# Editing a nanobody against a putative pre-16S rRNA nuclease

The target was a putative pre-16S rRNA nuclease from Atribacterota, possibly a single domain of it: MKKILAVDIGEKRIGLSYNRGTSFASPLKVISSESLKKNVVHIIEVAQQIQAEVIVLGLPLRLNNSAKSEAQKIMAFRELLTKGFPGEVVLFDERLTTKEAEKRLLEADVSRKKRKMVIDQLAATIILQTYIDSTQI

The starting nanobody, numbered sequentially along its chain, was: QVQLVEYGGGSVQAGGYLRLSCVASGSLDDLLTTGWYRQAPGKERELVASILVSGSTYYADSVKGRFTISRDNAKNTVYLQMNSLKPEDTAVYYCAAVELDDDFDKYWGQGTQVTVSS

Predicted starting complex, target first:
């Protein structure tokens, strides 16, 4: 099974998850968003440390025009990651991952601040698990 | 613009060793990653090993435990120590680097032949 790092890019935070070469996704960490260049360098550093062969970028597609500017942001990440990371960089459409993560945390009665941090980790994990299940890797 | 020059290729018997050198035209601290790729006849170019500006290393499964990548910042040189060579390691070896800039420009050396005879 390929070693895969999944990335959920948010405004203030970037969620990371990985599969350890198995079919099971788990959270890795959340990093604070800085500049595009610094964020990409940090993602590549993490990918190398875990020996990732694939980086999966969550593409936050929505039905409205707001997805267009978010997609442009993700495309900028993809462009630099592809140049700096020697493995494969894949875009993956992940709808409602943040909403599902928040729903599960509200059912567990978790505070608003703690929910935000856990949602970032959980969203990246959901992206990765959905990708793994869809590709049979 | 970064220029990369490879040294150290040659012929060796199986079980032997070689050390490849890649000399960069500028500081290694200006490179995000430096690495070695190889291409055997009729096959696609594949990553063998890489080292990030941080010192973090990566190795392909086919070379783990046999090859070691390292660098000497004072000489602007990245090394590939290749031990326990196998005929399957026969290829042209290319040094590659990604510049730590806003565009992550990538540069390649001209390649050096490594031949491992049984």
């Amino acid at each position: 099974m390929k070693k895969i790092l999944a990335v959920d890019i948010g405004e203030k935070r970037i969620g990371l998850s990985y599969n350890r070469g198995t079919s099971f996704a788990s959270p890795l960490k959340v990093i604070s968003s800085e500049s595009l260049k610094k964020n990409v360098v940090h993602i590549i550093e993490v990918a190398q440390q875990i020996q990732a062969e694939v980086i999966v970028l969550g593409l936050p597609l929505r039905l409205n025009n707001s997805a267009k500017s978010e997609a442009q942001k993700i495309m900028a990440f993809r462009e630099l990651l592809t140049k700096g990371f020697p493995g494969e960089v894949v875009l993956f459409d992940e709808r409602l991952t943040t909403k599902e993560a928040e729903k599960r945390l509200l059912e567990a009665d978790v505070s608003r601040k703690k929910r935000k941090m856990v949602i970032d980790q959980l969203a990246a994990t959901i992206i990765l698990q959905t990708y793994i299940d869809s590709t049979q890797i | 613009q970064v220029q990369l020059v490879e040294y150290g290729g040659g012929s060796v018997q199986a079980g032997g060793y070689l050390r490849l050198s890649c000399v960069a035209s500028g500081s290694l601290d200006d490179l995000l990653t430096t690495g070695w790729y190889r291409q055997a006849p009729g096959k696609e170019r594949e990553l063998v090993a890489s080292i990030l500006v941080s010192g973090s290393t990566y190795y392909a499964d086919s070379v783990k435990g046999r090859f070691t990548i390292s660098r000497d910042n004072a000489k602007n040189t990245v090394y590939l120590q290749m031990n326990s060579l196998k005929p399957e390691d026969t290829a042209v070896y290319y040094c590659a680097a990604v510049e730590l800039d806003d565009d992550f420009d990538k540069y390649w050396g001209q390649g050096t032949q490594v031949t491992v005879s049984s």

All structures and binding effects below were computed, and confirming them would take experiments.

## The CDR loops and their aromatic side chains

The first variant, Thr33Gln + Tyr58Phe, was favored by the calculation and became the incumbent, the design on which further edits were made. In CDR1, Thr33 had only grazed target Gly84, whereas the longer Gln33 rested against target Pro86. In CDR2, Phe58 kept the tyrosine's contacts with target Gln48 and Gln51, suggesting that the hydroxyl was dispensable.

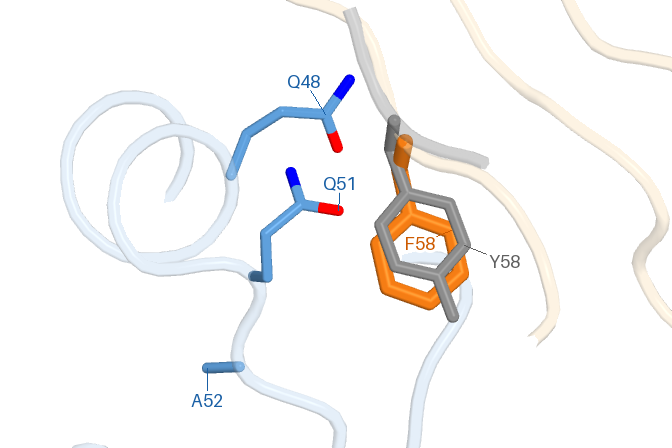
Tyr58Phe is shown with the old side chain in gray, the new one in orange, and target Gln48, Gln51 and Ala52 in blue. The close-ups each come from a single predicted structure, whose polar contacts are dashed; the text follows the consensus of the predictions, so the two can differ.

The calculation also favored Gln33Ile + Phe104Trp, and both edits were carried forward. Ile33 stayed against target Pro86, while Trp104 in CDR3 covered the same target residues as the phenylalanine: Val40, Val41, Leu80, Lys83 and Gly84. A larger ring may have filled this largely nonpolar helical patch better. CDR2 also gained hydrogen bonds, from Ser56 to target Glu45 and from the backbones of Ser50 and Tyr59 to target Gln48 and Gln51, respectively.

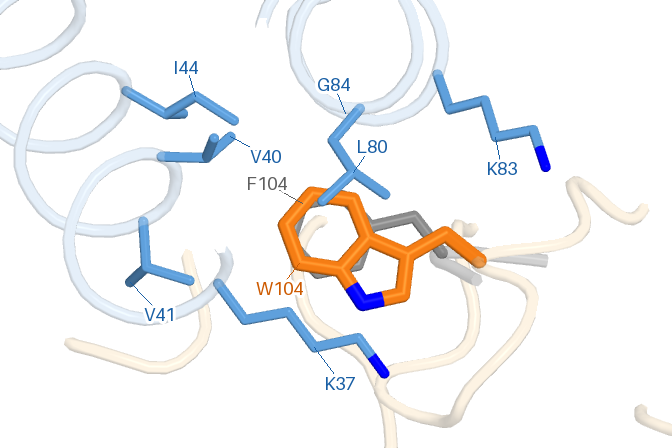
Phe104Trp is shown among target Val40, Val41, Leu80, Lys83 and Gly84.

Leu52Phe + Asp103Met was strongly disfavored. In the incumbent, Leu52 of CDR2 lay against target Ile44, Glu45 and Gln48, and the backbone of Asp103 in CDR3 bonded to target Lys83. The variant could not be placed reliably on the target. Phenylalanine may have crowded the helix, though the methionine could also have contributed.

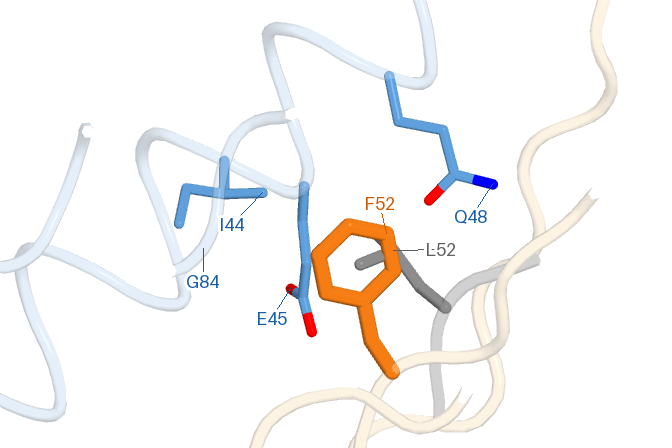
Leu52Phe is shown beside target Ile44, Glu45 and Gln48.

The calculation heavily disfavored Phe58Leu + Trp104Phe. Leu58 still met target Gln48 and Gln51, but Phe104 gave up target Val41 and Gly84 while picking up Lys37. Binder Ser56 lost its bond to target Glu45 and its packing against Gln48, and target Gln51 bonded to binder Lys64 instead of the Thr57 backbone. Shrinking both side chains plausibly loosened the fit.

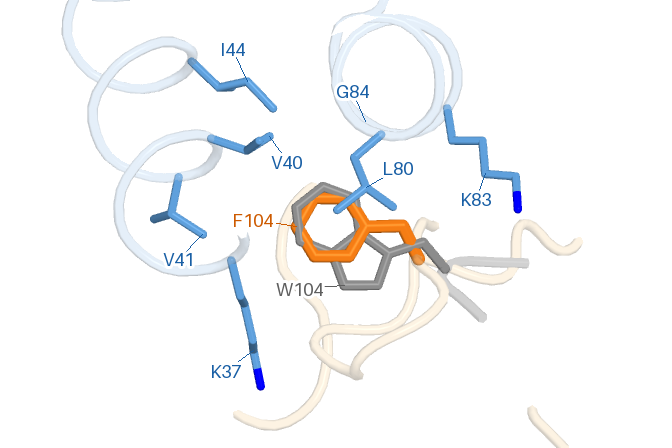
Trp104Phe is shown with target Lys37, Val40, Val41, Leu80, Lys83 and Gly84.

Leu100Tyr + Trp104Phe was likewise strongly disfavored. Leu100 in CDR3 had no lasting contact, and the tyrosine reached target Lys37 and Val41. However, Phe104 again lost target Val41 and Gly84, and the backbones of binder Asp101 and Asp102 stopped bonding to target Lys37. The new contacts apparently did not make up for those lost.

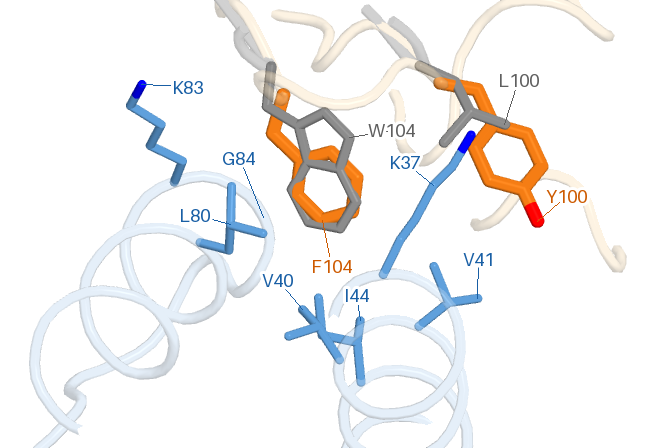
Leu100Tyr and Trp104Phe are shown near target Lys37, Val40, Val41 and Leu80.

For Phe58Leu + Leu100Tyr, the result was another sharply disfavored variant. It removed the ring lying against target Gln48 and Gln51 and added one at a position with no steady partner. No dependable binding geometry emerged, so keeping binder Trp104 was not enough to accommodate this pair.

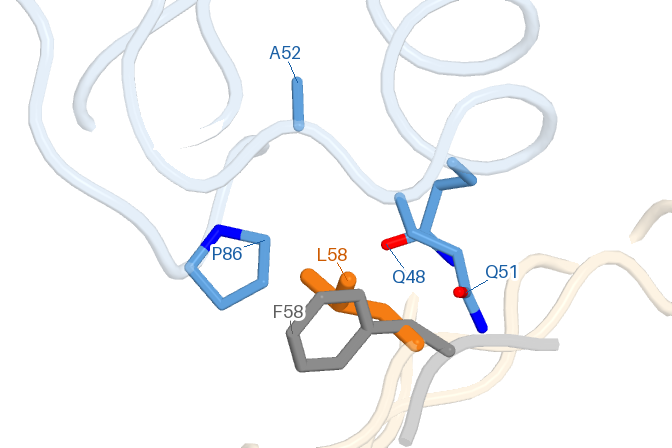
Phe58Leu is shown with target Gln48, Gln51, Ala52 and Pro86.

## CDR2 along the target helix, and the base of CDR3

Ser54Pro + Ser56Gly was strongly disfavored by the calculation. Both CDR2 serines had formed hydrogen bonds to target Glu45, and Ser56 had also met target Gln48 through packing and a backbone bond. The variant's position was uncertain. Losing the hydroxyls may have mattered, as may placing a rigid proline and a flexible glycine in one short loop.

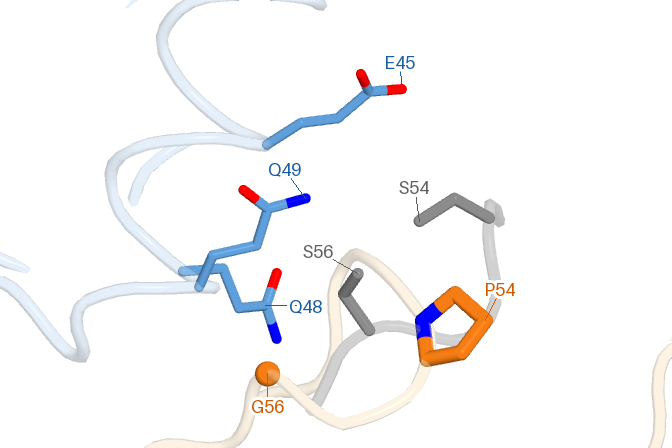
Ser54Pro and Ser56Gly are shown beside target Glu45, Gln48 and Gln49.

Next came Thr57Tyr + Val98Ser, disfavored by a wide margin. Thr57 had bonded through its backbone to target Gln51, and Val98 in CDR3 had only brushed target Lys83. The variant gave no trustworthy arrangement, and those modest contacts did not explain so large an effect.

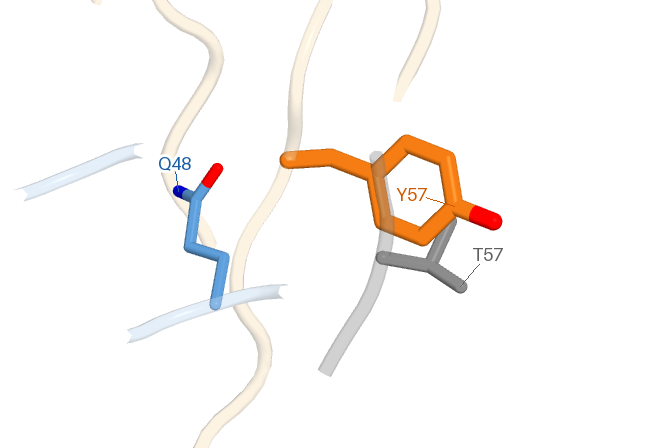
Thr57Tyr is shown with target Gln48.

The calculation strongly disfavored Thr57Ser + Val98Ile as well. These edits merely removed a methyl group at one position and added one at the other, yet the complex again could not be modelled with confidence. One possibility is that Val98 supported the shape of CDR3, a role that target contacts would not reveal.

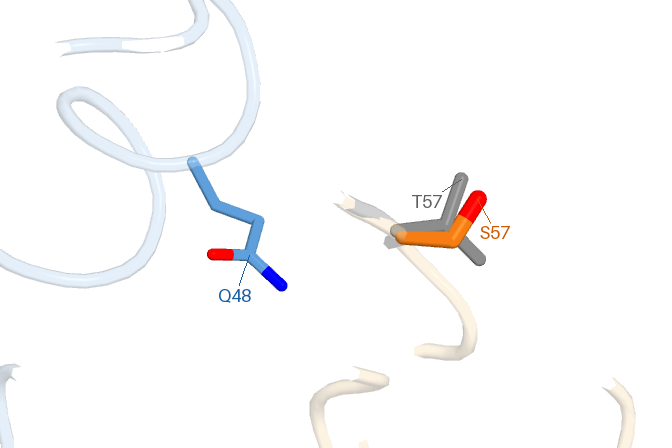
Thr57Ser is shown near target Gln48, with the variant laid onto the incumbent's pose.

Ser50Asn + Leu52Tyr was heavily disfavored. Ser50 had made side-chain and backbone hydrogen bonds to target Gln48, next to where Leu52 met target Ile44 and Glu45. The variant had no reliable placement. As with Leu52Phe, a six-membered ring may have been too bulky here, and the longer asparagine could have disturbed the neighboring bonds.

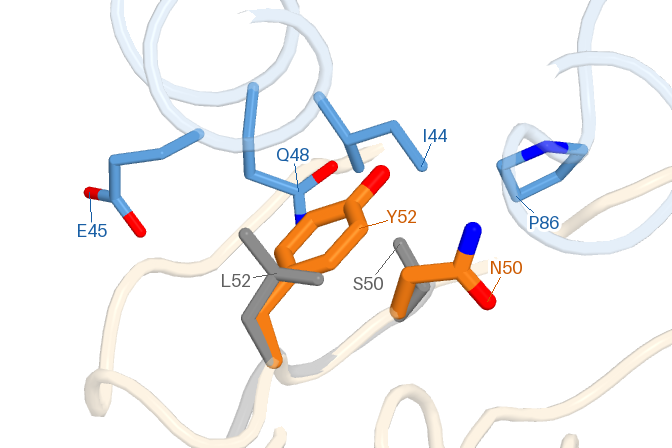
Ser50Asn and Leu52Tyr are shown by target Ile44, Glu45 and Gln48, with the variant superimposed on the incumbent's pose.

Leu52His + Thr57Lys was favored and became the incumbent. His52 kept contact with target Ile44 and Glu45 and added hydrogen bonds to the target backbone at Val41 and Glu45. Lys57 preserved the backbone bond to target Gln51. A compact, polar ring may suit this helix, although the histidine was never tested alone. Elsewhere, binder Ile33, Ser54 and Trp104 gained packing with target Gln48, Glu45 and Lys37, respectively. Binder Ser56 lost its bond to target Glu45, and both it and Phe58 lost packing against target Gln48.

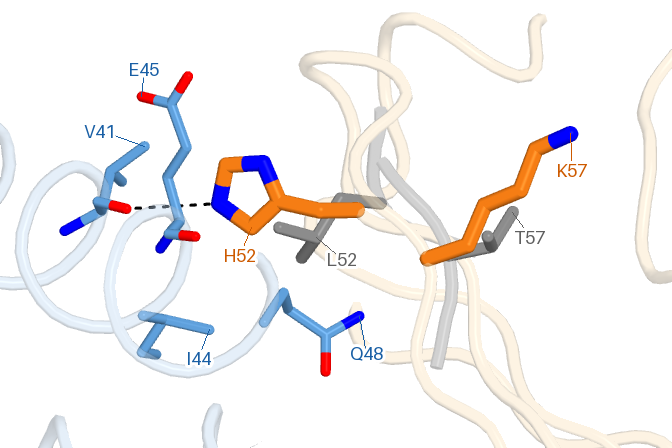
Leu52His and Thr57Lys are shown with target Val41, Ile44, Glu45 and Gln48.

Against this incumbent, Ser56Thr + Leu100Phe was strongly disfavored. Thr56 traded a backbone bond to target Gln48 for a hydrogen bond to Glu45 and packing against Gln48 and Gln49. Phe100 found no stable partner, where leucine had grazed target Val41. Binder His52 lost its bond to the backbone of target Glu45, and Phe58 left target Glu53, suggesting that CDR2 sat less well overall.

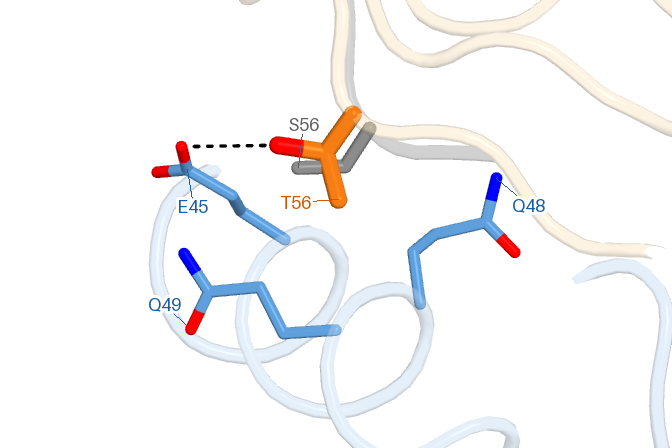
Ser56Thr is shown beside target Glu45, Gln48 and Gln49.

## The target loops and the acidic stretch of CDR3

The calculation was essentially indifferent to Ile33Leu + Asp103Lys, so the incumbent stayed. Leu33 met target Gln48 and Pro86 as isoleucine had, and Lys103 kept the backbone bond to target Lys83, although binder Phe58 lost touch with target Glu53. The charge reversal was probably tolerated because position 103 bonded through its main chain.

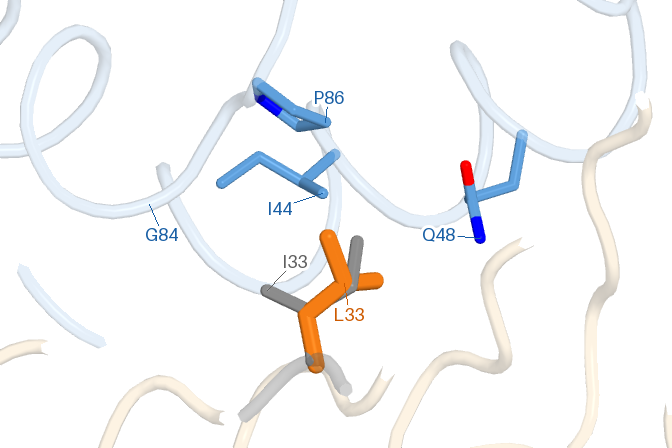
Ile33Leu is shown with target Ile44, Gln48, Gly84 and Pro86.

Ile33Leu + Asp102Trp was disfavored. Leu33 again kept its contacts, but Trp102 replaced a salt bridge to target Lys37 with a backbone hydrogen bond. Binder Phe58 and Val98 also parted from target Glu53 and Gly84, respectively. Since Leu33 had been tolerated in the previous pairing, the lost charge pair was the likelier cause.

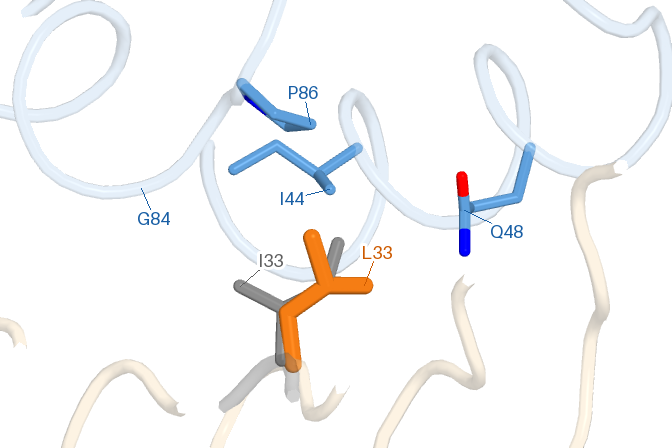
Ile33Leu is shown among target Ile44, Gln48, Gly84 and Pro86.

The calculation disfavored Ser54Thr + Phe58Tyr. Thr54 stayed against target Glu45 and added a hydrogen bond to it, while Tyr58 kept target Gln51 but lost Glu53. Together with the first variant, this suggested a preference for a ring without a hydroxyl at position 58, though neither comparison isolated it.

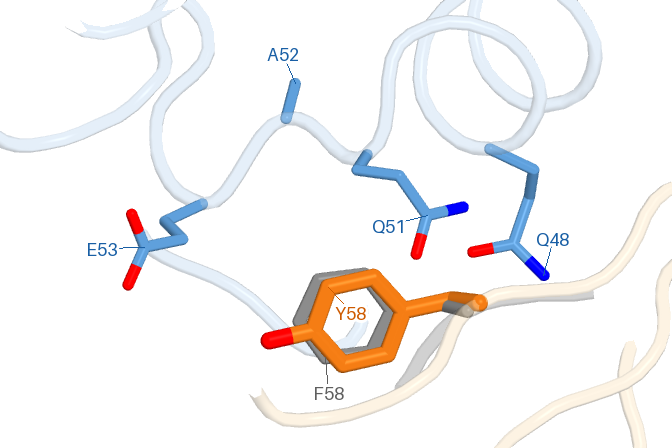
Phe58Tyr is shown near target Gln48, Gln51, Ala52 and Glu53.

Phe58Met + Asp101Tyr was also disfavored. Met58 retained contact with target Gln51 and Glu53, but Tyr101 only skimmed target Lys37, to which the aspartate's backbone had bonded. Binder Asp102 lost its salt bridge to that lysine, and Ser56 its backbone bond to target Gln48. Disturbing the acidic stretch may again have been costly.

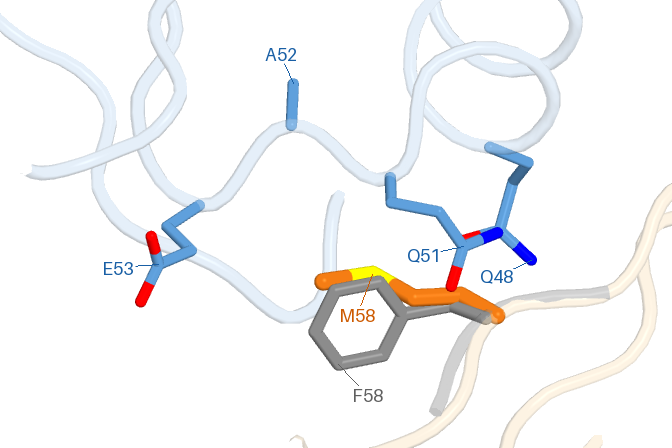
Phe58Met is shown with target Gln48, Gln51, Ala52 and Glu53.

Val98Ile + Trp104Ile was strongly disfavored by the calculation. Val98 had rested on target Gly84, and Trp104 had spanned target Lys37, Val40, Val41, Leu80, Lys83 and Gly84. The variant could not be positioned with confidence. Isoleucine probably could not cover the indole's footprint, but Val98Ile had also appeared in an earlier variant that lacked a reliable placement.

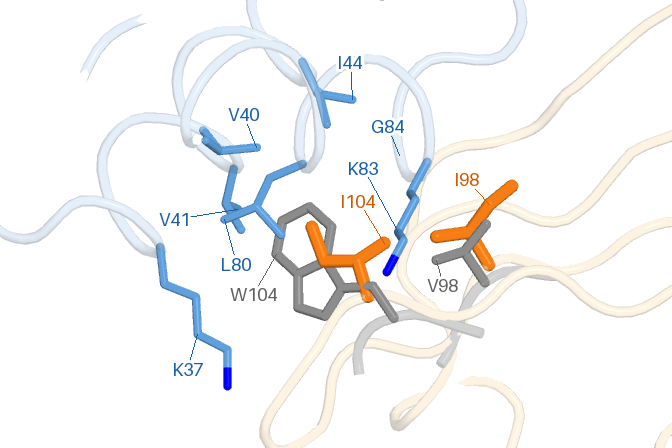
Val98Ile and Trp104Ile are shown among target Val40, Val41, Leu80, Lys83 and Gly84.

## The whole interface

The best design carried Thr33Ile + Leu52His + Thr57Lys + Tyr58Phe + Phe104Trp. The calculation strongly favored it over the starting nanobody, and its interface was predicted with confidence.

Its sequence was: QVQLVEYGGGSVQAGGYLRLSCVASGSLDDLLITGWYRQAPGKERELVASIHVSGSKFYADSVKGRFTISRDNAKNTVYLQMNSLKPEDTAVYYCAAVELDDDWDKYWGQGTQVTVSS

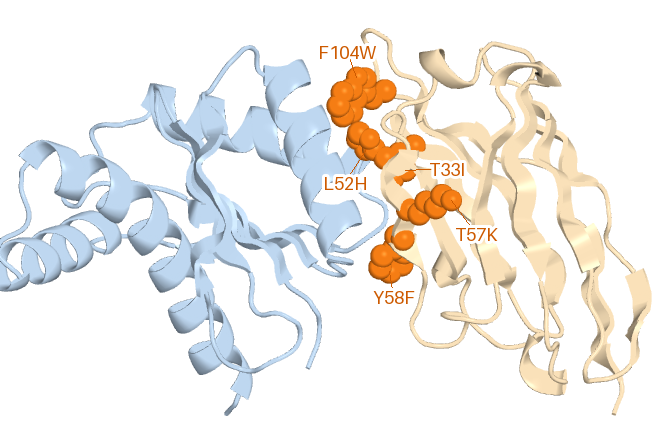
The final complex is shown with the target in pale blue, the binder in pale orange, and side chains that differ from the start as orange spheres.

Because edits came in pairs, preferences at single positions remained inferences. In CDR3, the predictions favored a large aromatic, Trp104, across the target patch around Val40, Val41 and Leu80. They also favored keeping Asp101 and Asp102 beside target Lys37, while position 103 tolerated either charge. In CDR1, an aliphatic isoleucine or leucine at position 33 suited target Gln48 and Pro86.

In CDR2, the predictions favored compact polar residues along the target helix bearing Glu45 and Gln48: histidine at 52 and serines at 50, 54 and 56. Lys57 maintained a backbone bond to target Gln51, and a plain phenyl ring at 58 suited the target loop at Gln51 and Glu53.

The predictions argued against shrinking Trp104, replacing Val98, Phe58 or those serines, and introducing phenylalanine or tyrosine at 52 or aromatics at 100 to 102. A new contact was no guarantee of better predicted binding, especially when existing hydrogen bonds were lost along with it.